Engineer: A tryptophan sits in a helix at this site on a bacterial MmcQ/YjbR family DNA-binding protein.

The target sequence is: MADADMLRSLALSLEGASEAPHFDRAAFKVRRIFATLAADGLTANFKFAPDEQQFKCEMLPHAFSPVQNAWGRQGWTTAVLSELEEADLRDALETAWRHALPGRRRT

Our starting minibinder, 64 residues long, is: SEEEREAAVQATFELLHEVDDVMDELLRLAQAHPPGSGEARGYMARREVAIAVKKVLMDFLTAN

Predicted complex (target, then binder):
């Protein structure tokens, strides 16, 4: 099962990822923040595309839930780390990280 | 209305991304100068202003 130390290790293994303070949370970013870790280490937030958020919340509803405000409507999703297997945590981090990579330019 | 709120939320997210880009550029500019130089301190001070703007935008999104 996942925990805060595992999350930090896996997040920092992603290409270009770094950690910085974000208010009372730890944030992980490449261009934009793609994940945050709560101060108590029990939950994390991940930024998914809306269809990816819906899929994860449907497939693992005891672990994932949308944030209940505008952030959640943009794809921010809370996970209870003790409800995630390592493989699910790795997939969530990679999915969020990929979403946060620099996109194609408009022109 | 709900449509107007969603439009304001979307515009706020777009602005937040721009503020984040400005914050990153100011950090890069500060780091291109000697630590403690007037130039480095100036860029970091402007970055602190951008952080304050970011907080206002984030509070709006949290409330909506």
């Amino acid at each position: 099962m996942a925990d805060a130390d595992m999350l930090r290790s896996l997040a920092l293994s992603l290409e270009g990822a770094s950690e910085a303070p974000h208010f009372d949370r730890a944030a992980f970013k490449v261009r934009r923040i793609f994940a945050t870790l709560a101060a108590d280490g029990l939950t994390a937030n991940f930024k998914f595309a809306p269809d990816e958020q819906q899929f994860k919340c449907e497939m693992l509803p005891h672990a994932f839930s949308p944030v209940q405000n505008a952030w959640g409507r943009q794809g921010w999703t809370t996970a209870v780390l003790s409800e995630l297997e390592e493989a699910d945590l790795r997939d969530a981090l990679e999915t969020a990280w990929r979403h946060a990579l620099p996109g194609r330019r408009r022109t | 209305s709900e449509e107007e709120r969603e439009a304001a939320v979307q515009a706020t997210f777009e602005l937040l991304h721009e503020v984040d880009d400005v914050m990153d550029e100011l950090l890069r500019l500060a780091q291109a100068h000697p630590p403690g130089s007037g130039e480095a301190r100036g860029y970091m001070a402007r970055r602190e202003v951008a952080i304050a703007v970011k907080k206002v935008l984030m509070d709006f999104l949290t409330a909506n």

Analyst: Every structure and outcome here is computed rather than measured.

Engineer: How does F13I with L61N look for binding?

Analyst: Poor; predicted binding deteriorates. Binder Phe13, in helix 1, rests against target Ala70, Trp71 and Gln74, while binder Leu61, in helix 2, also covers the first two. The variant has no reliable pose, but both replacements may thin that nonpolar cover.

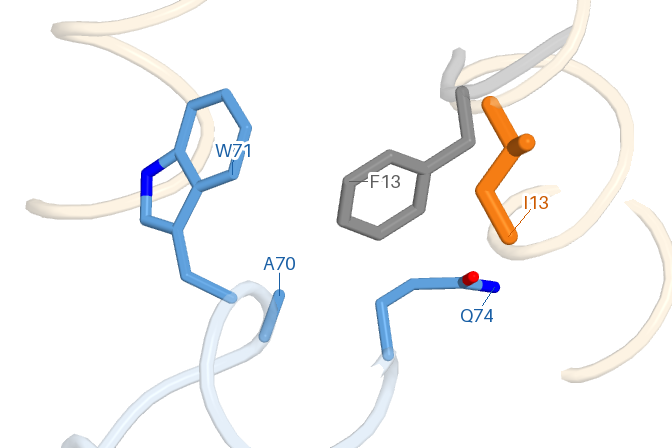
F13I overlaid on the earlier pose, with the old side chain gray, the new one orange, and target Ala70, Trp71 and Gln74 blue. These views use one predicted model apiece and draw its polar contacts as dashes; the description keeps to bonds found in a majority of the models.

Engineer: With N64L, is binding tightened or loosened?

Analyst: Greatly loosened, by the look of the prediction. Asn64, the binder's last residue, makes a backbone hydrogen bond with target Arg73. Leucine's placement is uncertain, and that bond alone doesn't explain why the side chain matters.

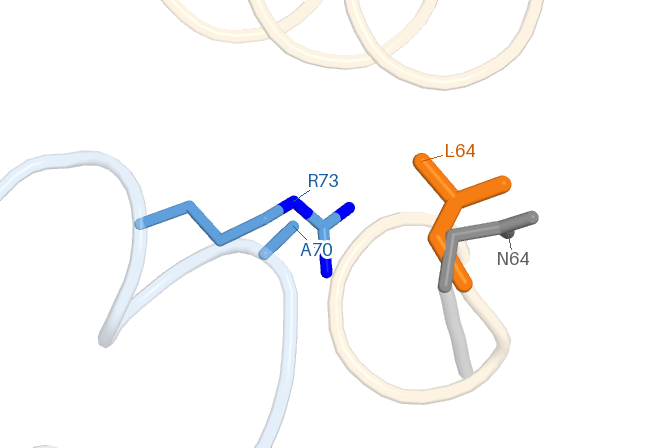
N64L overlaid on the earlier pose, near target Ala70 and Arg73.

Engineer: Consider T62A with N64Q. Does it raise, lower or preserve binding?

Analyst: It lowers predicted binding sharply. Binder Thr62, in helix 2, hydrogen-bonds to target Trp71 and has a backbone bond with target Asn69. Losing its hydroxyl may hurt, but no clear pose emerges, and the two replacements can't be separated.

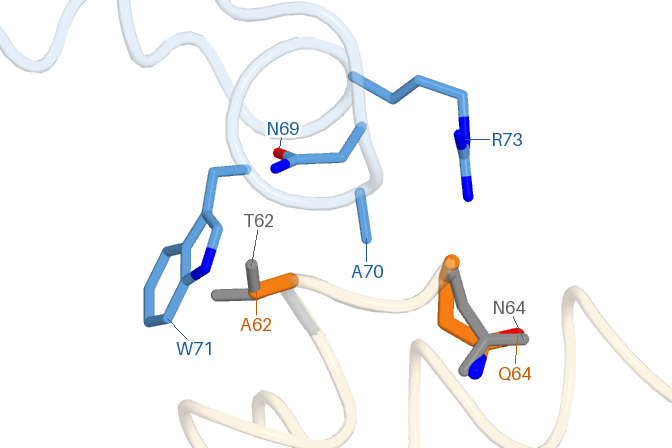
T62A and N64Q overlaid on the earlier pose, near target Asn69, Trp71 and Arg73.

Engineer: True or false: F13D with M58E makes a weaker binder.

Analyst: True, it is predicted to be much weaker. Binder Met58, in helix 2, nestles among target His22, Phe23 and Trp71, and binder Phe13 shares that tryptophan. The new contacts are unresolved, but burying carboxylates against these rings is probably costly.

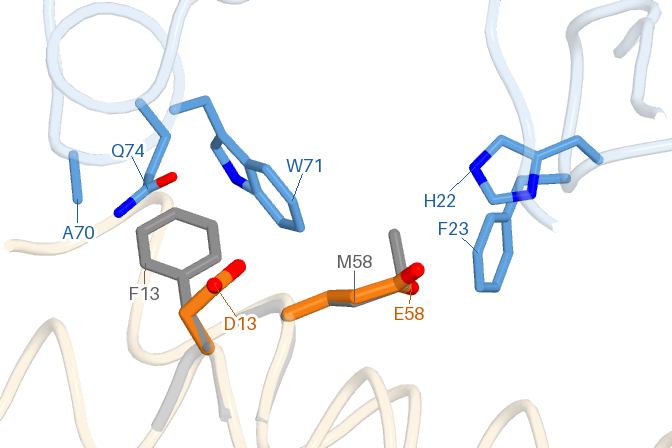
F13D and M58E overlaid on the earlier pose, near target His22, Phe23 and Trp71.

Engineer: Is the H17Y and N64V variant likely to gain or lose affinity?

Analyst: It is expected to lose a great deal. Binder His17 only grazes target Arg32, while valine puts a branched, nonpolar group at the binder's end, by target Arg73. Without a dependable pose, either could be responsible.

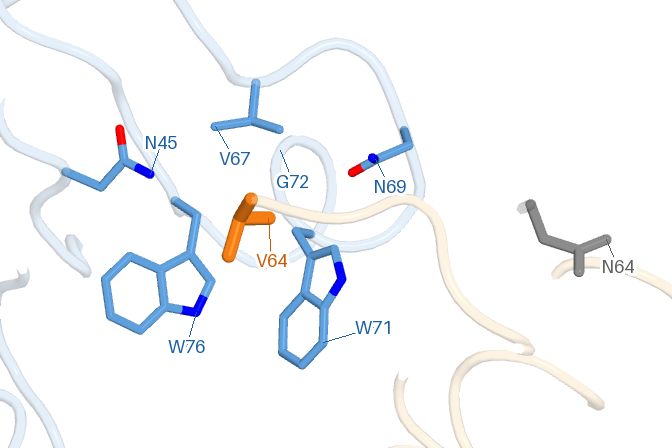
N64V overlaid on the earlier pose, near target Asn69, Trp71 and Trp76.

Engineer: How does E6Q with L61K look?

Analyst: Very poor; modelled binding falls steeply. Binder Glu6, in helix 1, forms a salt bridge with target Arg73, which neutral glutamine cannot keep. Lysine brings charge where binder Leu61 meets target Ala70 and Trp71. Both plausibly hurt, though the new arrangement is uncertain.

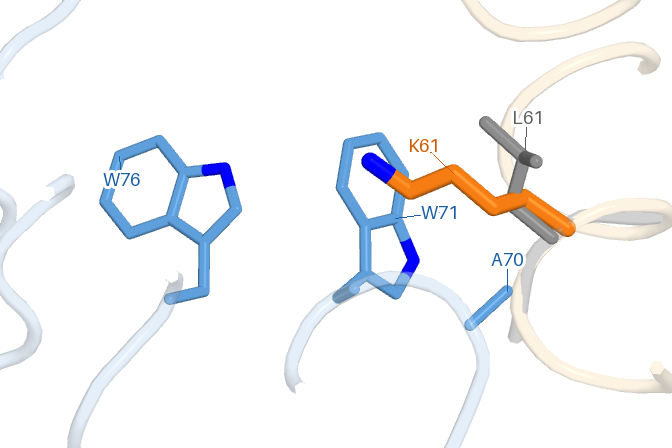
L61K overlaid on the earlier pose, near target Ala70, Trp71 and Trp76.

Engineer: Does T62Y tighten or loosen binding?

Analyst: It loosens it, going by the prediction. Tyrosine may be too bulky where the binder's threonine bonds with target Asn69 and Trp71, although its own contacts can't be assigned.

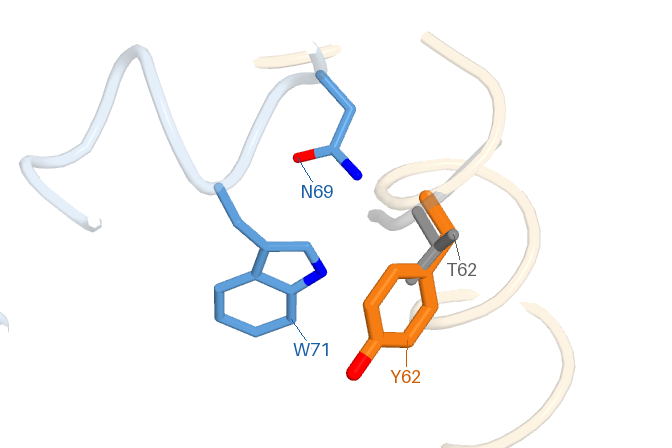
T62Y beside target Asn69 and Trp71.

Engineer: Consider F13V alone. Is binding raised, lowered or preserved?

Analyst: Lowered substantially in the model, with no settled pose. Valine probably can't span target Ala70, Trp71 and Gln74 as the binder's phenyl ring does, so being nonpolar seems insufficient here.

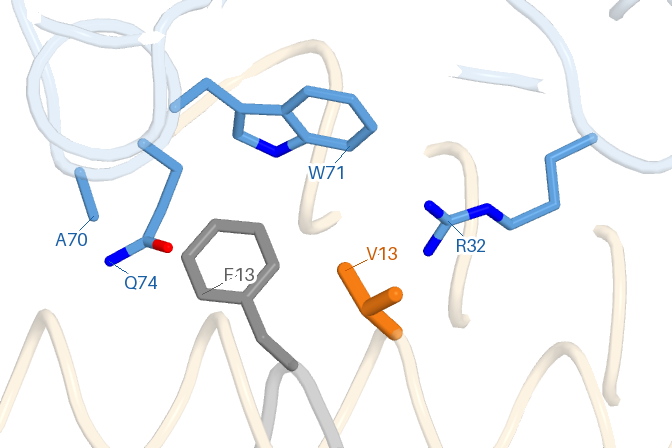
F13V beside target Ala70, Trp71 and Gln74.

Engineer: True or false: E6Y with F13K weakens binding.

Analyst: True, and the predicted loss is large. The binder gives up both the acid facing target Arg73 and the ring against target Trp71. Its new placement is unclear, but lysine seems ill suited to that largely nonpolar patch.

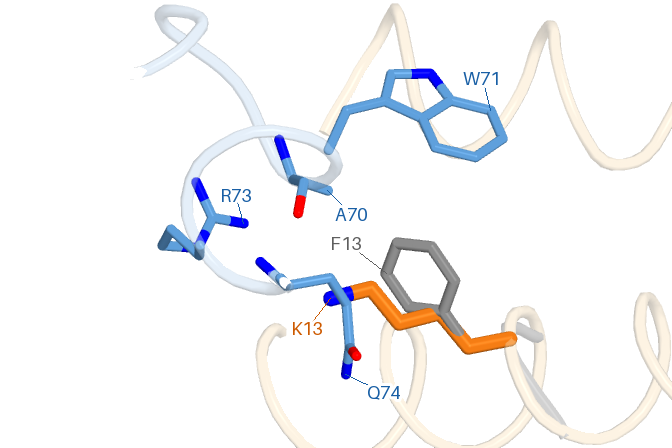
F13K overlaid on the earlier pose, near target Ala70, Trp71, Arg73 and Gln74.

Engineer: Assess whether F13T with D24Y gains or loses affinity.

Analyst: It is expected to lose affinity. Binder Asp24, in helix 1, only brushes target Lys29 and Arg31. Removing the binder's Phe13 ring could account for the loss, but there is no trustworthy pose, and tyrosine's share is unknown.

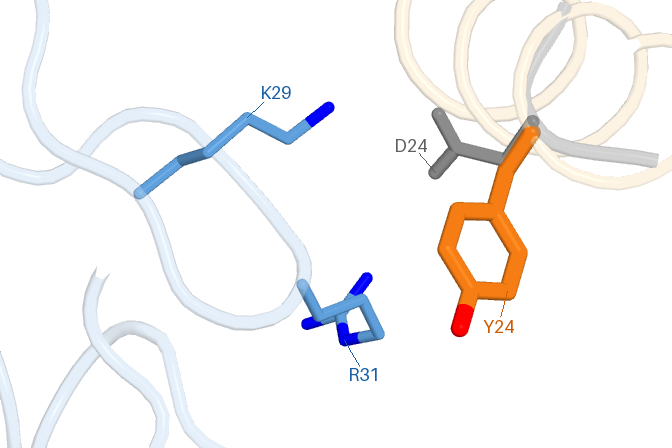
D24Y overlaid on the earlier pose, near target Lys29 and Arg31.

Engineer: How does I51R look for binding?

Analyst: Promising: predicted binding improves, and this variant replaces the starting design as the current lead. Binder Ile51, in helix 2, has no consistent target contact, whereas arginine lies against target Phe23. Its longer reach probably helps, and its flat, positive tip suits an aromatic ring.

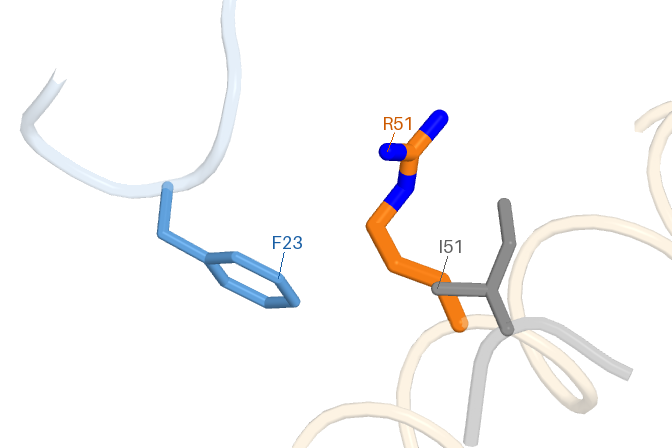
I51R beside target Phe23.

Engineer: With D24K and R51E on that lead, is binding tightened or loosened?

Analyst: Loosened severely, the prediction suggests. In the current lead, binder Asp24 forms a salt bridge with target Lys29, and binder Arg51 meets target Phe23. Reversing both charges may repel the lysine and spoil the ring contact, though the geometry is undetermined.

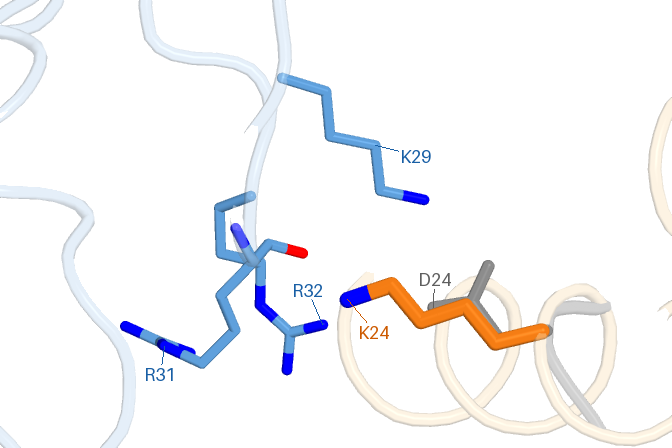
D24K overlaid on the earlier pose, near target Lys29, Arg31 and Arg32.

Engineer: Consider L16M with N64E. Does it raise, lower or preserve binding?

Analyst: It lowers computed binding heavily. Binder Leu16, in helix 1, leans on target Trp71. Flexible methionine might fit less snugly, but no firm pose shows that, and the binder's end changes too.

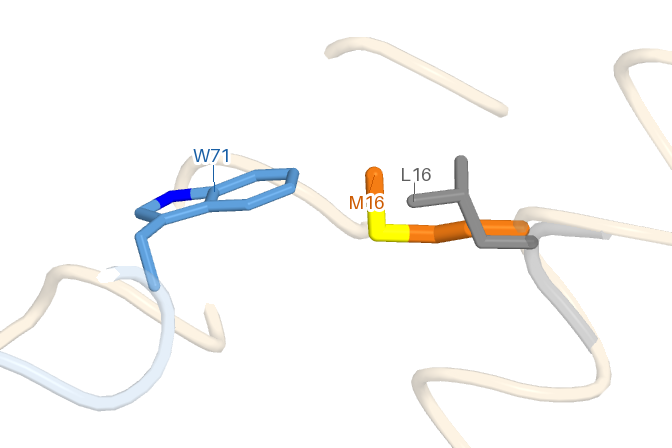
L16M overlaid on the earlier pose, near target Trp71.

Engineer: True or false: N64E alone makes a weaker binder.

Analyst: True, far weaker in the prediction, so the previous loss needn't involve methionine. An acid might seem a natural partner for target Arg73, yet the variant can't be placed with confidence. The old backbone bond doesn't explain why.

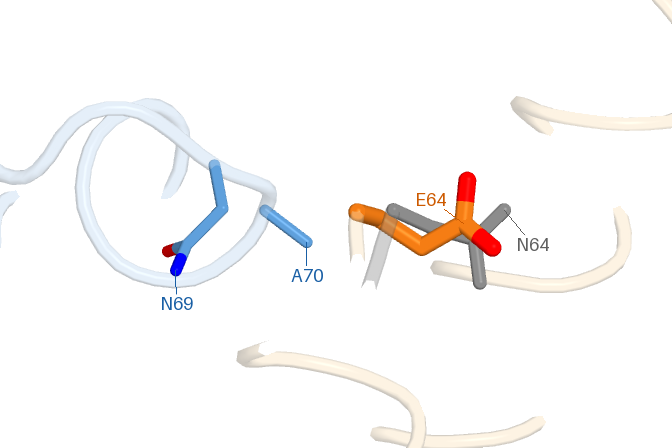
N64E overlaid on the earlier pose, near target Asn69 and Ala70.

Engineer: Is M58A with T62D likely to gain or lose affinity?

Analyst: Likely to lose it, as modelled. Binder Asp62 keeps threonine's bonds with target Asn69 and Trp71. Binder Ala58 still touches target Phe23 but no longer reaches His22 or Trp71. That points to lost packing, although neither replacement is isolated.

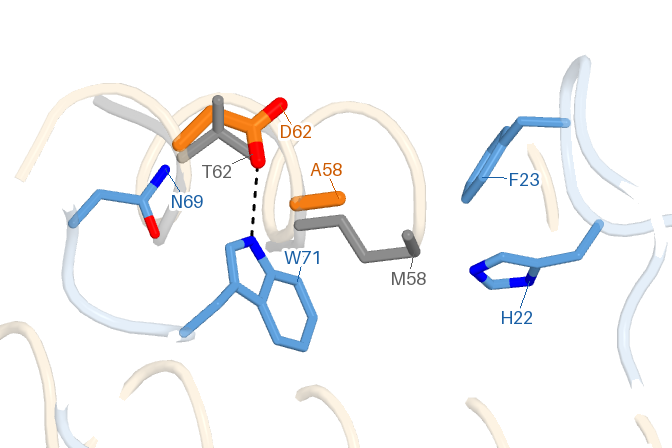
M58A and T62D beside target His22, Phe23, Asn69 and Trp71.

Engineer: How does K54Y with N64Q look?

Analyst: Very promising: predicted binding improves greatly, and both replacements join Arg51 in the current lead. Binder Lys54, in helix 2, contacts target Phe23; tyrosine reaches both that ring and target His22. Binder Gln64 retains the backbone bond with target Arg73.

Elsewhere, binder Gln10 gains a hydrogen bond to target Gln74, and binder Asp20 gains salt bridges with target Lys29 and Arg32. Binder Val9 and Leu61 stop packing against target Ala70, and binder Met58 leaves target His22. Broader aromatic contact may help reseat the binder, but the credit belongs to the pair.

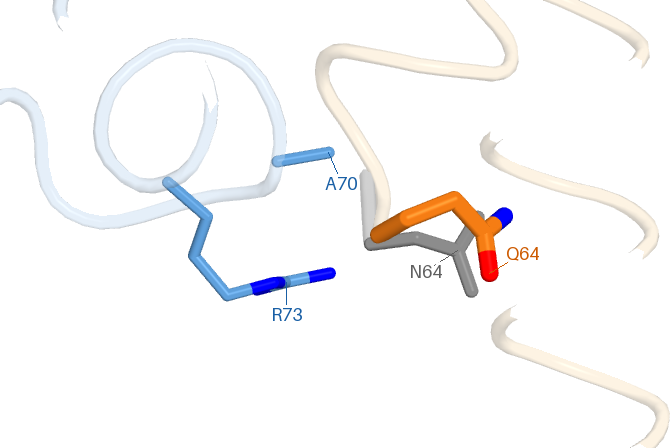
N64Q beside target Ala70 and Arg73.

Engineer: With D20N and K55Y, is binding tightened or loosened?

Analyst: Much loosened, by the look of the model. Binder Asn20 barely reaches target Lys29 and Arg32, where aspartate forms salt bridges. Binder Tyr55 contacts target Phe23, as lysine does. The lost charge is the likelier cause, though tyrosine may contribute.

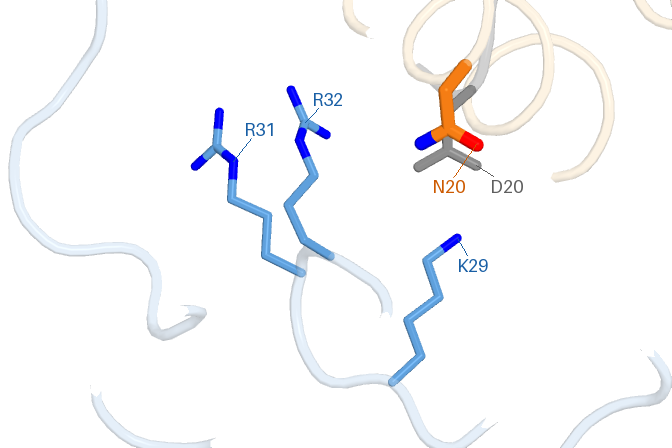
D20N beside target Lys29, Arg31 and Arg32.

Engineer: Which design comes out best overall?

Analyst: The one carrying I51R, K54Y and N64Q, with a confidently modelled interface and far better predicted binding than the start: SEEEREAAVQATFELLHEVDDVMDELLRLAQAHPPGSGEARGYMARREVARAVYKVLMDFLTAQ

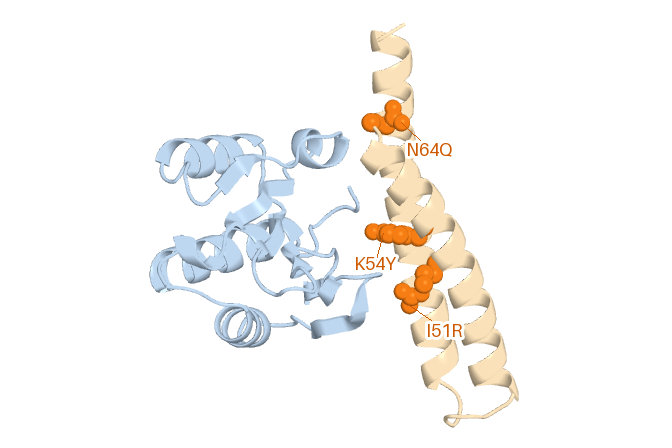
The final complex, with the target pale blue, the binder pale orange, and side chains that differ from the start as orange spheres.

Engineer: What does this target want from a binder?

Analyst: The predictions favor nonpolar cover for target Trp71 from binder Phe13, Leu16, Met58 and Leu61, with a small hydrogen-bonding partner at binder position 62. Around target Phe23 they favor long or aromatic side chains, as in binder Arg51, Tyr54 and Lys55.

They also favor binder acids facing target bases: Glu6 opposite Arg73, and Asp20, Asp21 and Asp24 along the Lys29 and Arg32 patch. Every lead ends in an amide side chain, asparagine or glutamine.

Single replacements in the binder argue against valine at 13, tyrosine at 62, and leucine or glutamate at 64. Paired replacements suggest, less firmly, avoiding charge in the nonpolar cluster and leaving those acids intact.